Q: The target is a glutaredoxin domain-containing protein from Stephania: MRLLRSGGGDTGVVIFSKSTCCMCHTVKVLFEGIGVHPIVHEIDQISNEGKNIEKALMALAAGSGSTAAVPAVFIGGAYVGSTNEVMSMHLGGSLLPLLL

The starting binder is this nanobody: QVQLVESGGGSVQAGGSLRLSCAASGYTDSNYSIAWFRQAPGKGDERVAVIIISFGLTNYADSVKGRFTISQDNAKNTVYLQMNSLKPEDTALYYCASFKYTPERGLTANWGQGTQVTVSS

Folding the sequences together gives this model.
């Protein structure tokens, strides 16, 4: 497993991304707008040692309606979701408590 | 060493219920997520439900929403998948996995062996 370092703050927001991903940018901007600076890992730049990382992200994306492995958002070390989950949590008021 | 062990699978009539368990060992904190997946014959894997252990927040695949409930018992380090109103198309090997990120190790995933669920009409 390739180790990916995070320089995160109190809660540690990490976004796994691809360089061409529009929704990854949207999610990053969401966090920045509420005062959090996520660590972004671009997985399309990861070497062939990243097989377990890509497999895990693809498995997490294998729900109905999703075909993309990114964005994948981790807060405090736990997977919280992709674009739809993060946006729903934000609009529903449950995102900010994960960050505090 | 993190280990996940599933149990509770079996055969049930359509419309019935089952509860699966995913017993996790080896974690020293609650900073991870558990997901249930299923693999039906001839189909790709499907993520069925996720729980954020530290906060108890959950999400579900559309195919099971309203019928399945993921929950946790932190005293037992166990995650449950309560499956109600089962249909023949829910027949699959169900397995759990854990997902954790740390700065030192990056993303790590641990996989259970799975438990078979068979729903007869």
């Amino acid at each position: 497993m390739r180790l990916l370092r995070s320089g995160g703050g109190d809660t540690g927001v990490v976004i796994f991304s691809k360089s061409t991903c529009c929704m990854c940018h949207t999610v990053k901007v969401l966090f920045e707008g509420i005062g959090v600076h996520p660590i972004v890992h671009e997985i399309d730049q990861i070497s062939n040692e990243g097989k377990n990382i890509e497999k895990a992200l693809m498995a997490l994306a294998a729900g109905s309606g999703s075909t993309a492995a990114v964005p994948a958002v981790f807060i405090g070390g736990a997977y919280v979701g992709s674009t739809n989950e993060v946006m729903s949590m934000h609009l529903g008021g449950s995102l900010l408590p994960l960050l505090l | 060493q993190v280990q996940l062990v599933e149990s509770g699978g079996g055969s049930v009539q359509a419309g019935g219920s089952l509860r699966l368990s995913c017993a996790a060992s080896g974690y020293t904190d609650s900073n991870y997520s558990i997901a249930w997946f299923r693999q039906a014959p001839g189909k790709g894997d499907e993520r069925v439900a996720v729980i954020i252990i530290s906060f108890g927040l959950t999400n579900y695949a559309d195919s099971v929403k309203g019928r399945f409930t993921i929950s946790q018992d932190n005293a037992k380090n166990t995650v449950y998948l309560q499956m109600n109103s089962l249909k023949p198309e829910d027949t699959a090997l169900y397995y759990c996995a854990s997902f954790k990120y740390t700065p030192e190790r990056g993303l790590t995933a641990n996989w259970g062996q799975g438990t078979q669920v068979t729903v007869s009409s």

A: All structures and binding effects here come from computational prediction rather than measurement.

Q: Numbering each chain sequentially, what does T102S do in the binder's CDR3?

A: It is predicted to be harmless. Neither threonine nor serine keeps a steady contact with the target, so the starting design remains the template.

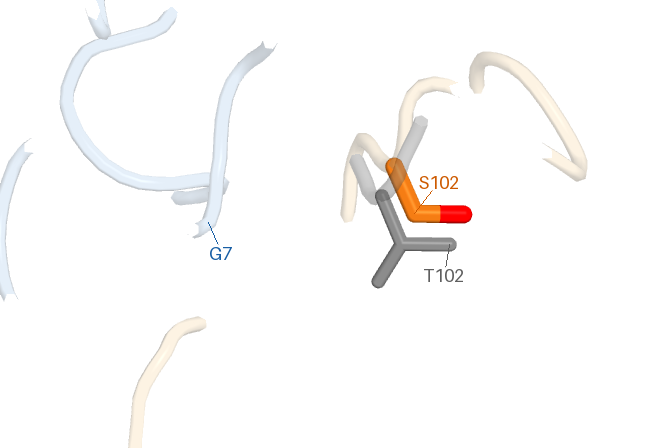
T102S near target G7, with the old side chain gray, the new one orange and target residues blue. Here and below, any dashes link polar atoms that lie close in one sampled model; the text goes by what most predictions agree on, which may be fewer bonds.

Q: What about N31T/Y101N/E104V?

A: This design is predicted to bind far worse, with no reliable bound arrangement. In the template, binder Y101 in CDR3 lies against target V14, F16, H41, F74 and G77, hydrogen-bonds to H41, and pairs backbones with G77. Binder N31 only grazes the target and E104 has no lasting contact. Losing the aromatic ring is the likeliest cause, though the substitutions come together.

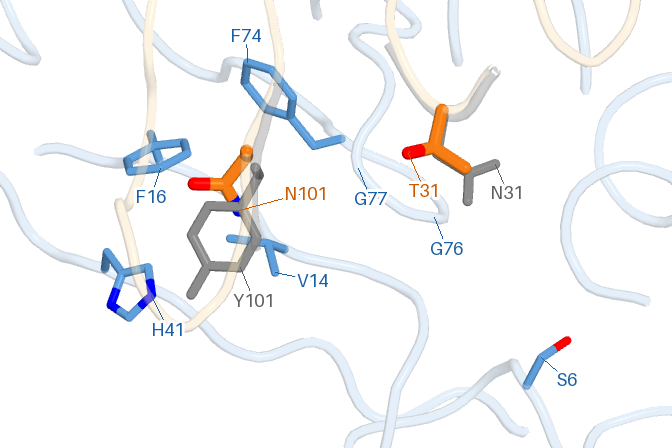
Y101N and N31T with target V14, F16, H41, F74, G76 and G77.

Q: And F99L, also in CDR3?

A: It is predicted to be very harmful. Binder F99 rests on target L60, in a helix, whereas leucine touches target Y79 instead. Binder R47 also stops packing against L60, and new contacts form around target Y79 and V80. The smaller side chain may let the binder shift away from the helix.

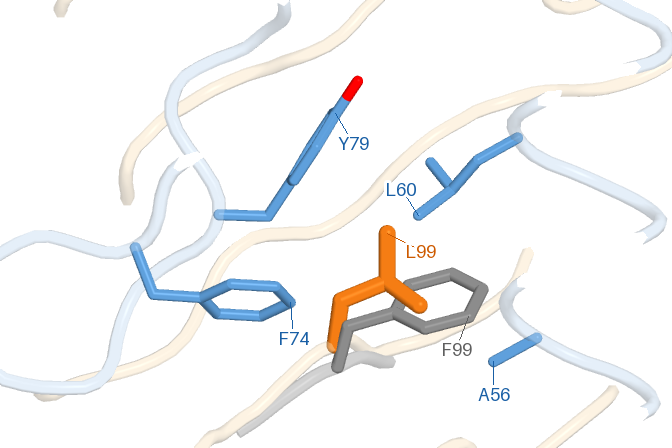
F99L with target A56, L60, F74 and Y79.

Q: How does Y32R/Y101R/G106Y fare?

A: Much worse binding is predicted, and the binder cannot be placed with confidence. Binder Y32 only brushes the target and G106 has no steady partner, but Y101R puts a flexible, charged side chain where a ring covers a largely nonpolar patch. That is the main suspect, although this design cannot separate the substitutions.

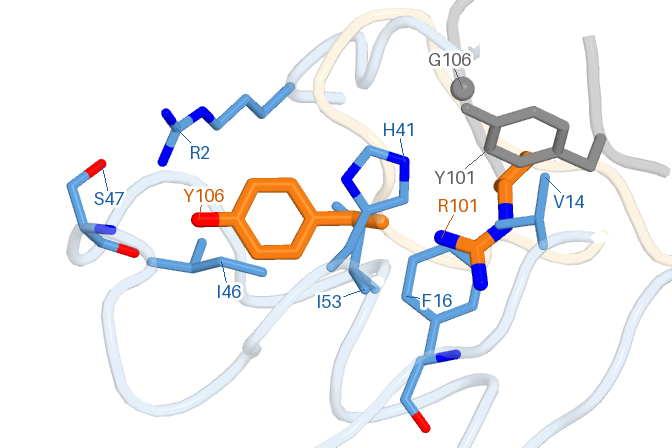
Y101R and G106Y laid onto the template's pose, with target V14, F16, H41, I46 and I53.

Q: What happens with S33T in CDR1?

A: It is predicted to be helpful and becomes the template. Like serine, threonine touches target Y79 and hydrogen-bonds to its backbone. Its extra methyl group may steady that fit. Elsewhere, binder F55 gains contact with target I75 and V80, while binder R47 loses its salt bridge to target E85.

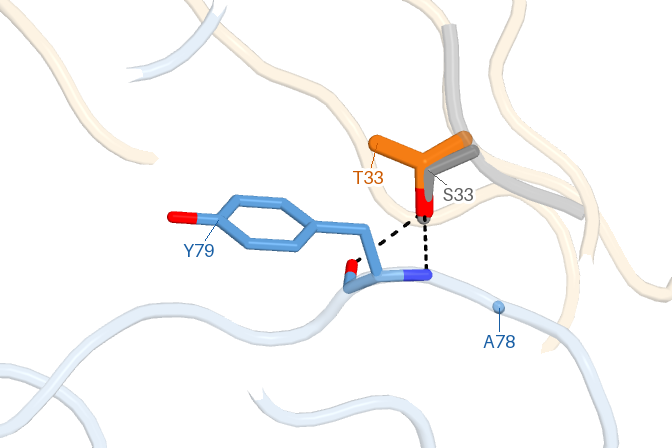
S33T with target A78 and Y79.

Q: And V50Y in CDR2?

A: The design is predicted to bind better, so the template now carries S33T/V50Y. Valine makes no steady contact, while tyrosine reaches target Y79 and V80 and hydrogen-bonds to the V80 backbone. The ring probably fills empty space beside this strand, even though binder F55 loses touch with V80.

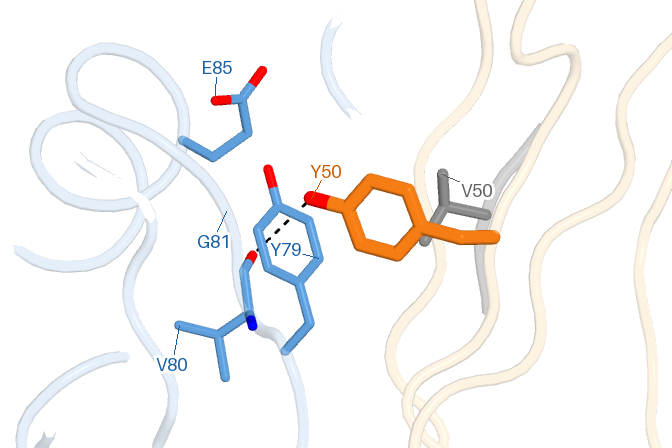
V50Y with target Y79, V80, G81 and E85.

Q: What does Y50F/I52R/L107I do?

A: It is predicted to be harmful and is not kept. Binder F50 retains the packing but lacks the hydrogen bond, and I107 touches the same target residues as leucine: F16, L57 and F74. Binder R52 moves from target V80 to A78, and neighboring CDR2 contacts rearrange. A charge may be unwelcome beside nonpolar V80, but no substitution is isolated here.

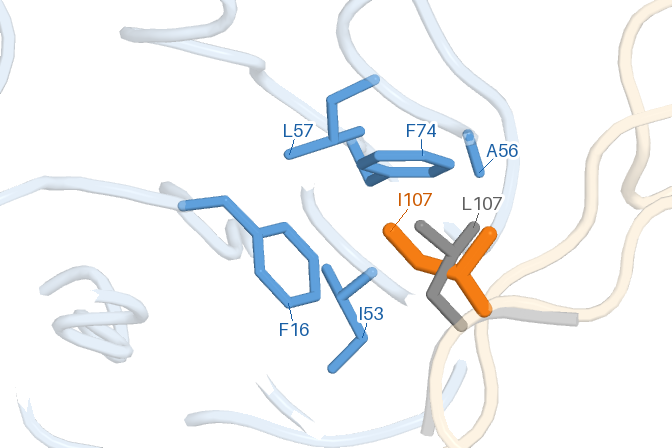
L107I with target F16, I53, A56, L57 and F74.

Q: What about L107Y alone?

A: Predicted binding is far worse, with no dependable pose. Binder L107 in CDR3 nestles among target F16, L57 and F74. Tyrosine is longer and has a polar tip, so it plausibly fits poorly in this hydrophobic hollow.

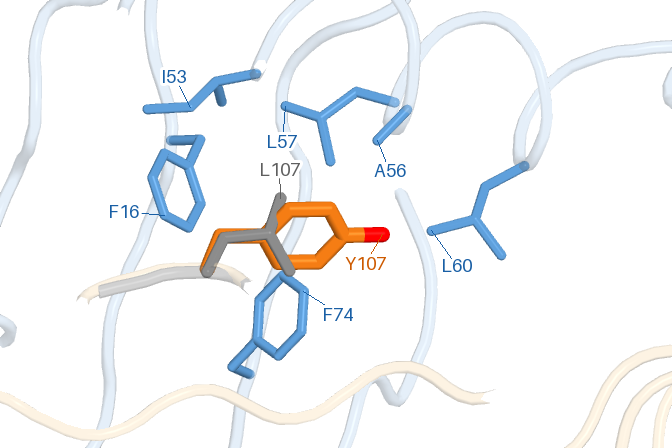
L107Y laid onto the template's pose, with target F16, I53, A56, L57, L60 and F74.

Q: How does N31S/Y32R/Y50N compare?

A: This combination is predicted to be very harmful. Binder positions 31 and 32 only skim the target before and after. Asparagine at binder position 50, however, gives up tyrosine's contacts with target Y79 and V80, and binder L107 slips off target F16. The missing ring is a reasonable explanation, though the other substitutions may contribute.

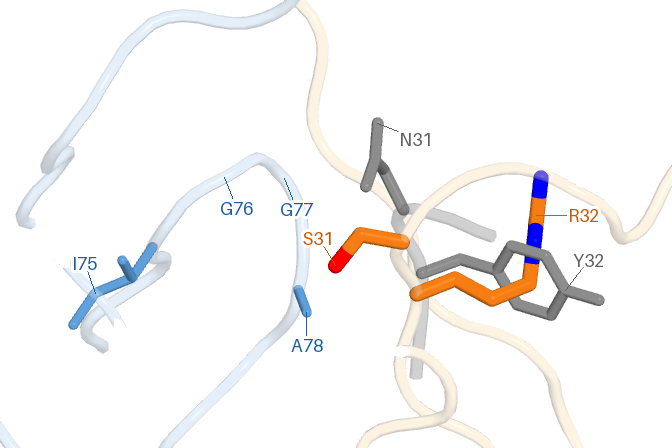
N31S and Y32R with target I75, G76, G77 and A78.

Q: What does T102S do on the S33T/V50Y template?

A: Predicted binding is essentially unchanged. Neither side chain engages the target steadily, and the template keeps threonine.

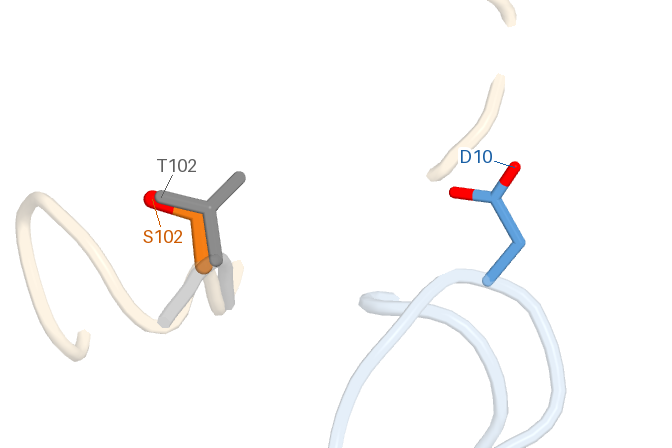
T102S near target D10.

Q: And Y32R/I52V/G106Y?

A: This design is predicted to bind better, and all its substitutions enter the template. Where glycine has no steady contact, binder Y106 lies against target F16, H41, I46 and I53, extending the surface covered by Y101. Binder V52 keeps isoleucine's contact with target V80, and R32 only grazes target A78. Binder N31 also gains a hydrogen bond to the backbone of target G76, while R47 loses its backbone pairing with target A62.

The new ring is the most apparent gain, but it cannot take sole credit. Since Y32R and G106Y also appear in the poorly faring Y101R design, suspicion there falls more heavily on Y101R.

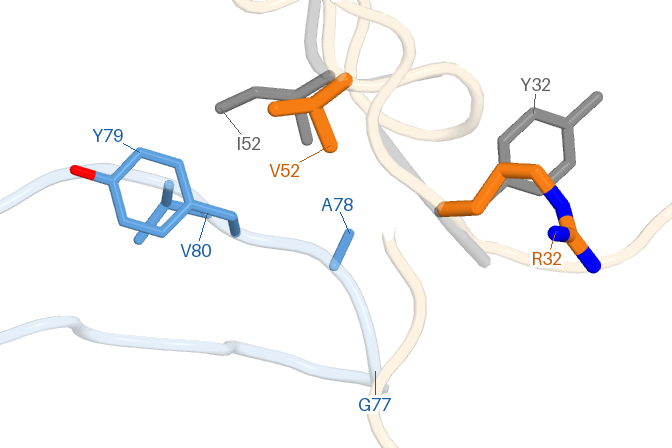
I52V and Y32R with target G77, A78, Y79 and V80.

Q: What comes of P103E in CDR3?

A: It is predicted to be harmless, with no clear gain, so proline stays. Binder P103 touches target D10, while glutamate touches target G9 and makes a backbone hydrogen bond with D10. This target loop seems to accommodate either.

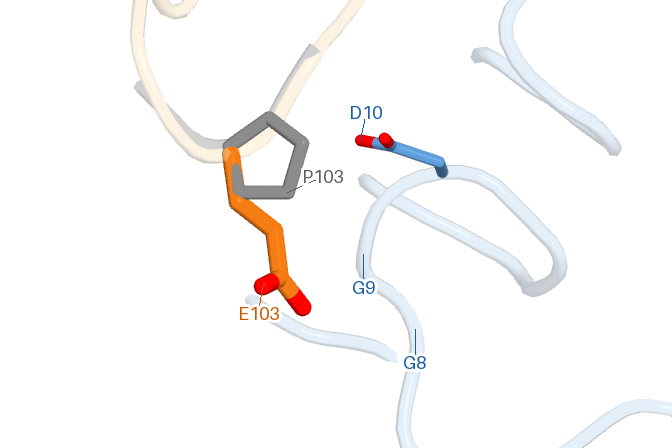
P103E with target G8, G9 and D10.

Q: And F55L in CDR2?

A: The design is predicted to bind about as well, and the template is unchanged. Binder F55 touches target I75, V80 and L98, whereas leucine keeps only L98. Binder N31 also loses its hydrogen bond to target G76, suggesting that these lost contacts matter little.

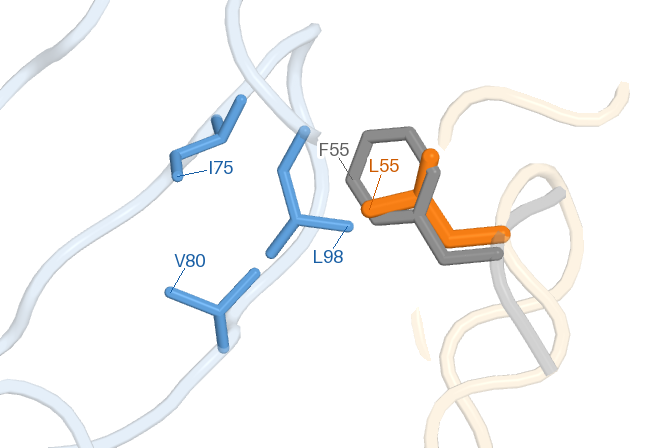
F55L with target I75, V80 and L98.

Q: What does Y101N do by itself?

A: It is predicted to be very harmful, leaving no trustworthy pose. Small, polar asparagine presumably cannot replace the ring against target V14, F16, H41 and F74. This supports Y101N as the main problem in N31T/Y101N/E104V, although the template differs.

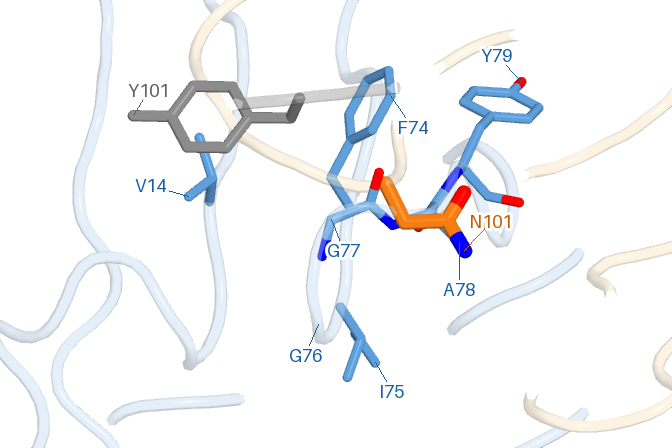
Y101N laid onto the template's pose, with target V14, F74, G77 and Y79.

Q: How about Y101P?

A: Far worse binding is predicted here too. Proline still touches target V14, F74 and G77, but loses F16, H41 and the hydrogen bonds to H41 and G77. It has neither tyrosine's reach nor a backbone NH to donate. Binder Y106 also loses contact with target F16, so the disturbance appears to spread along the loop.

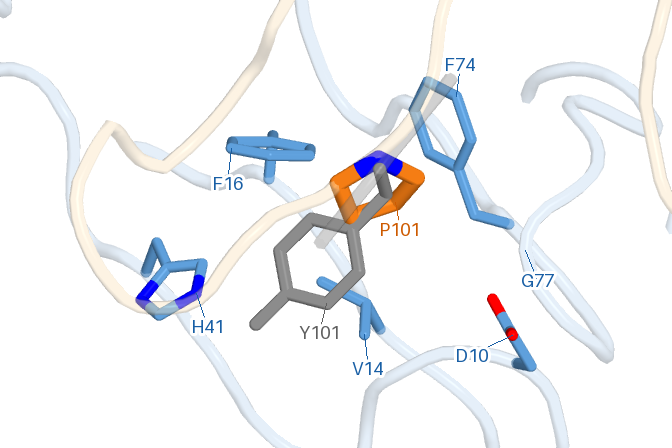
Y101P with target V14, F16, H41, F74 and G77.

Q: And Y50F alone?

A: It is predicted to be harmless, and the template keeps tyrosine. Phenylalanine still lies against target Y79 and V80 without the hydrogen bond to V80, suggesting that the ring matters more than the hydroxyl. This also points toward I52R or L107I as the trouble in Y50F/I52R/L107I, though on a different template.

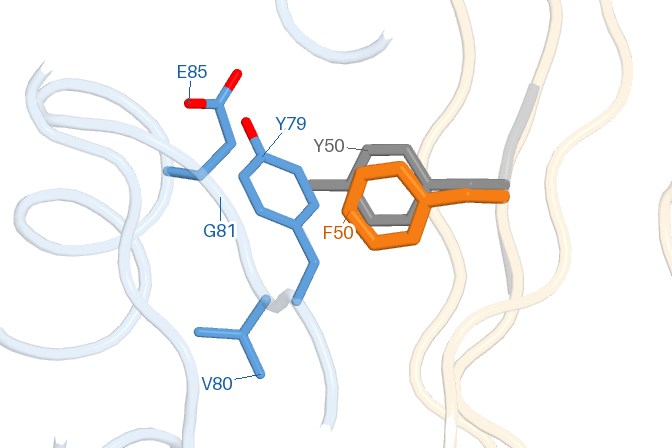
Y50F with target Y79, V80, G81 and E85.

Q: Which design is best overall?

A: The one carrying Y32R/S33T/V50Y/I52V/G106Y is predicted to bind far better than the start, with a confidently modelled interface. Its sequence is: QVQLVESGGGSVQAGGSLRLSCAASGYTDSNRTIAWFRQAPGKGDERVAYIVISFGLTNYADSVKGRFTISQDNAKNTVYLQMNSLKPEDTALYYCASFKYTPERYLTANWGQGTQVTVSS

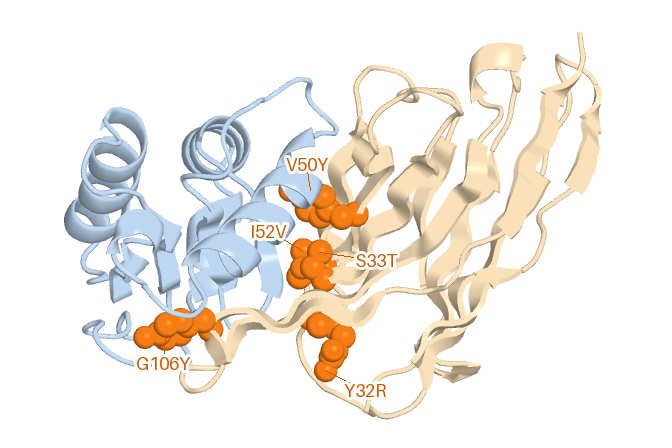
The final complex, with the target pale blue, the binder pale orange and side chains that differ from the start shown as orange spheres.

Q: What does this target want from a binder?

A: The predictions favor broad, well-fitted hydrophobic contact. In the binder's CDR3, that means Y101 over target V14, F16, H41 and F74, F99 against target A56 and L60, and L107 among target I53, L57 and F74. Binder Y106 extends this coverage toward target I46, though its benefit is only seen in combination.

Along the target strand bearing Y79 and V80, they favor threonine at binder position 33 for a backbone hydrogen bond, tyrosine or phenylalanine at 50, and probably a nonpolar side chain at 52. Binder positions 55, 102 and 103 tolerate the alternatives tried.

The predictions argue against replacing binder Y101, shrinking F99 to leucine or enlarging L107 to tyrosine. With less certainty, they also disfavor asparagine at binder position 50 and arginine at 52.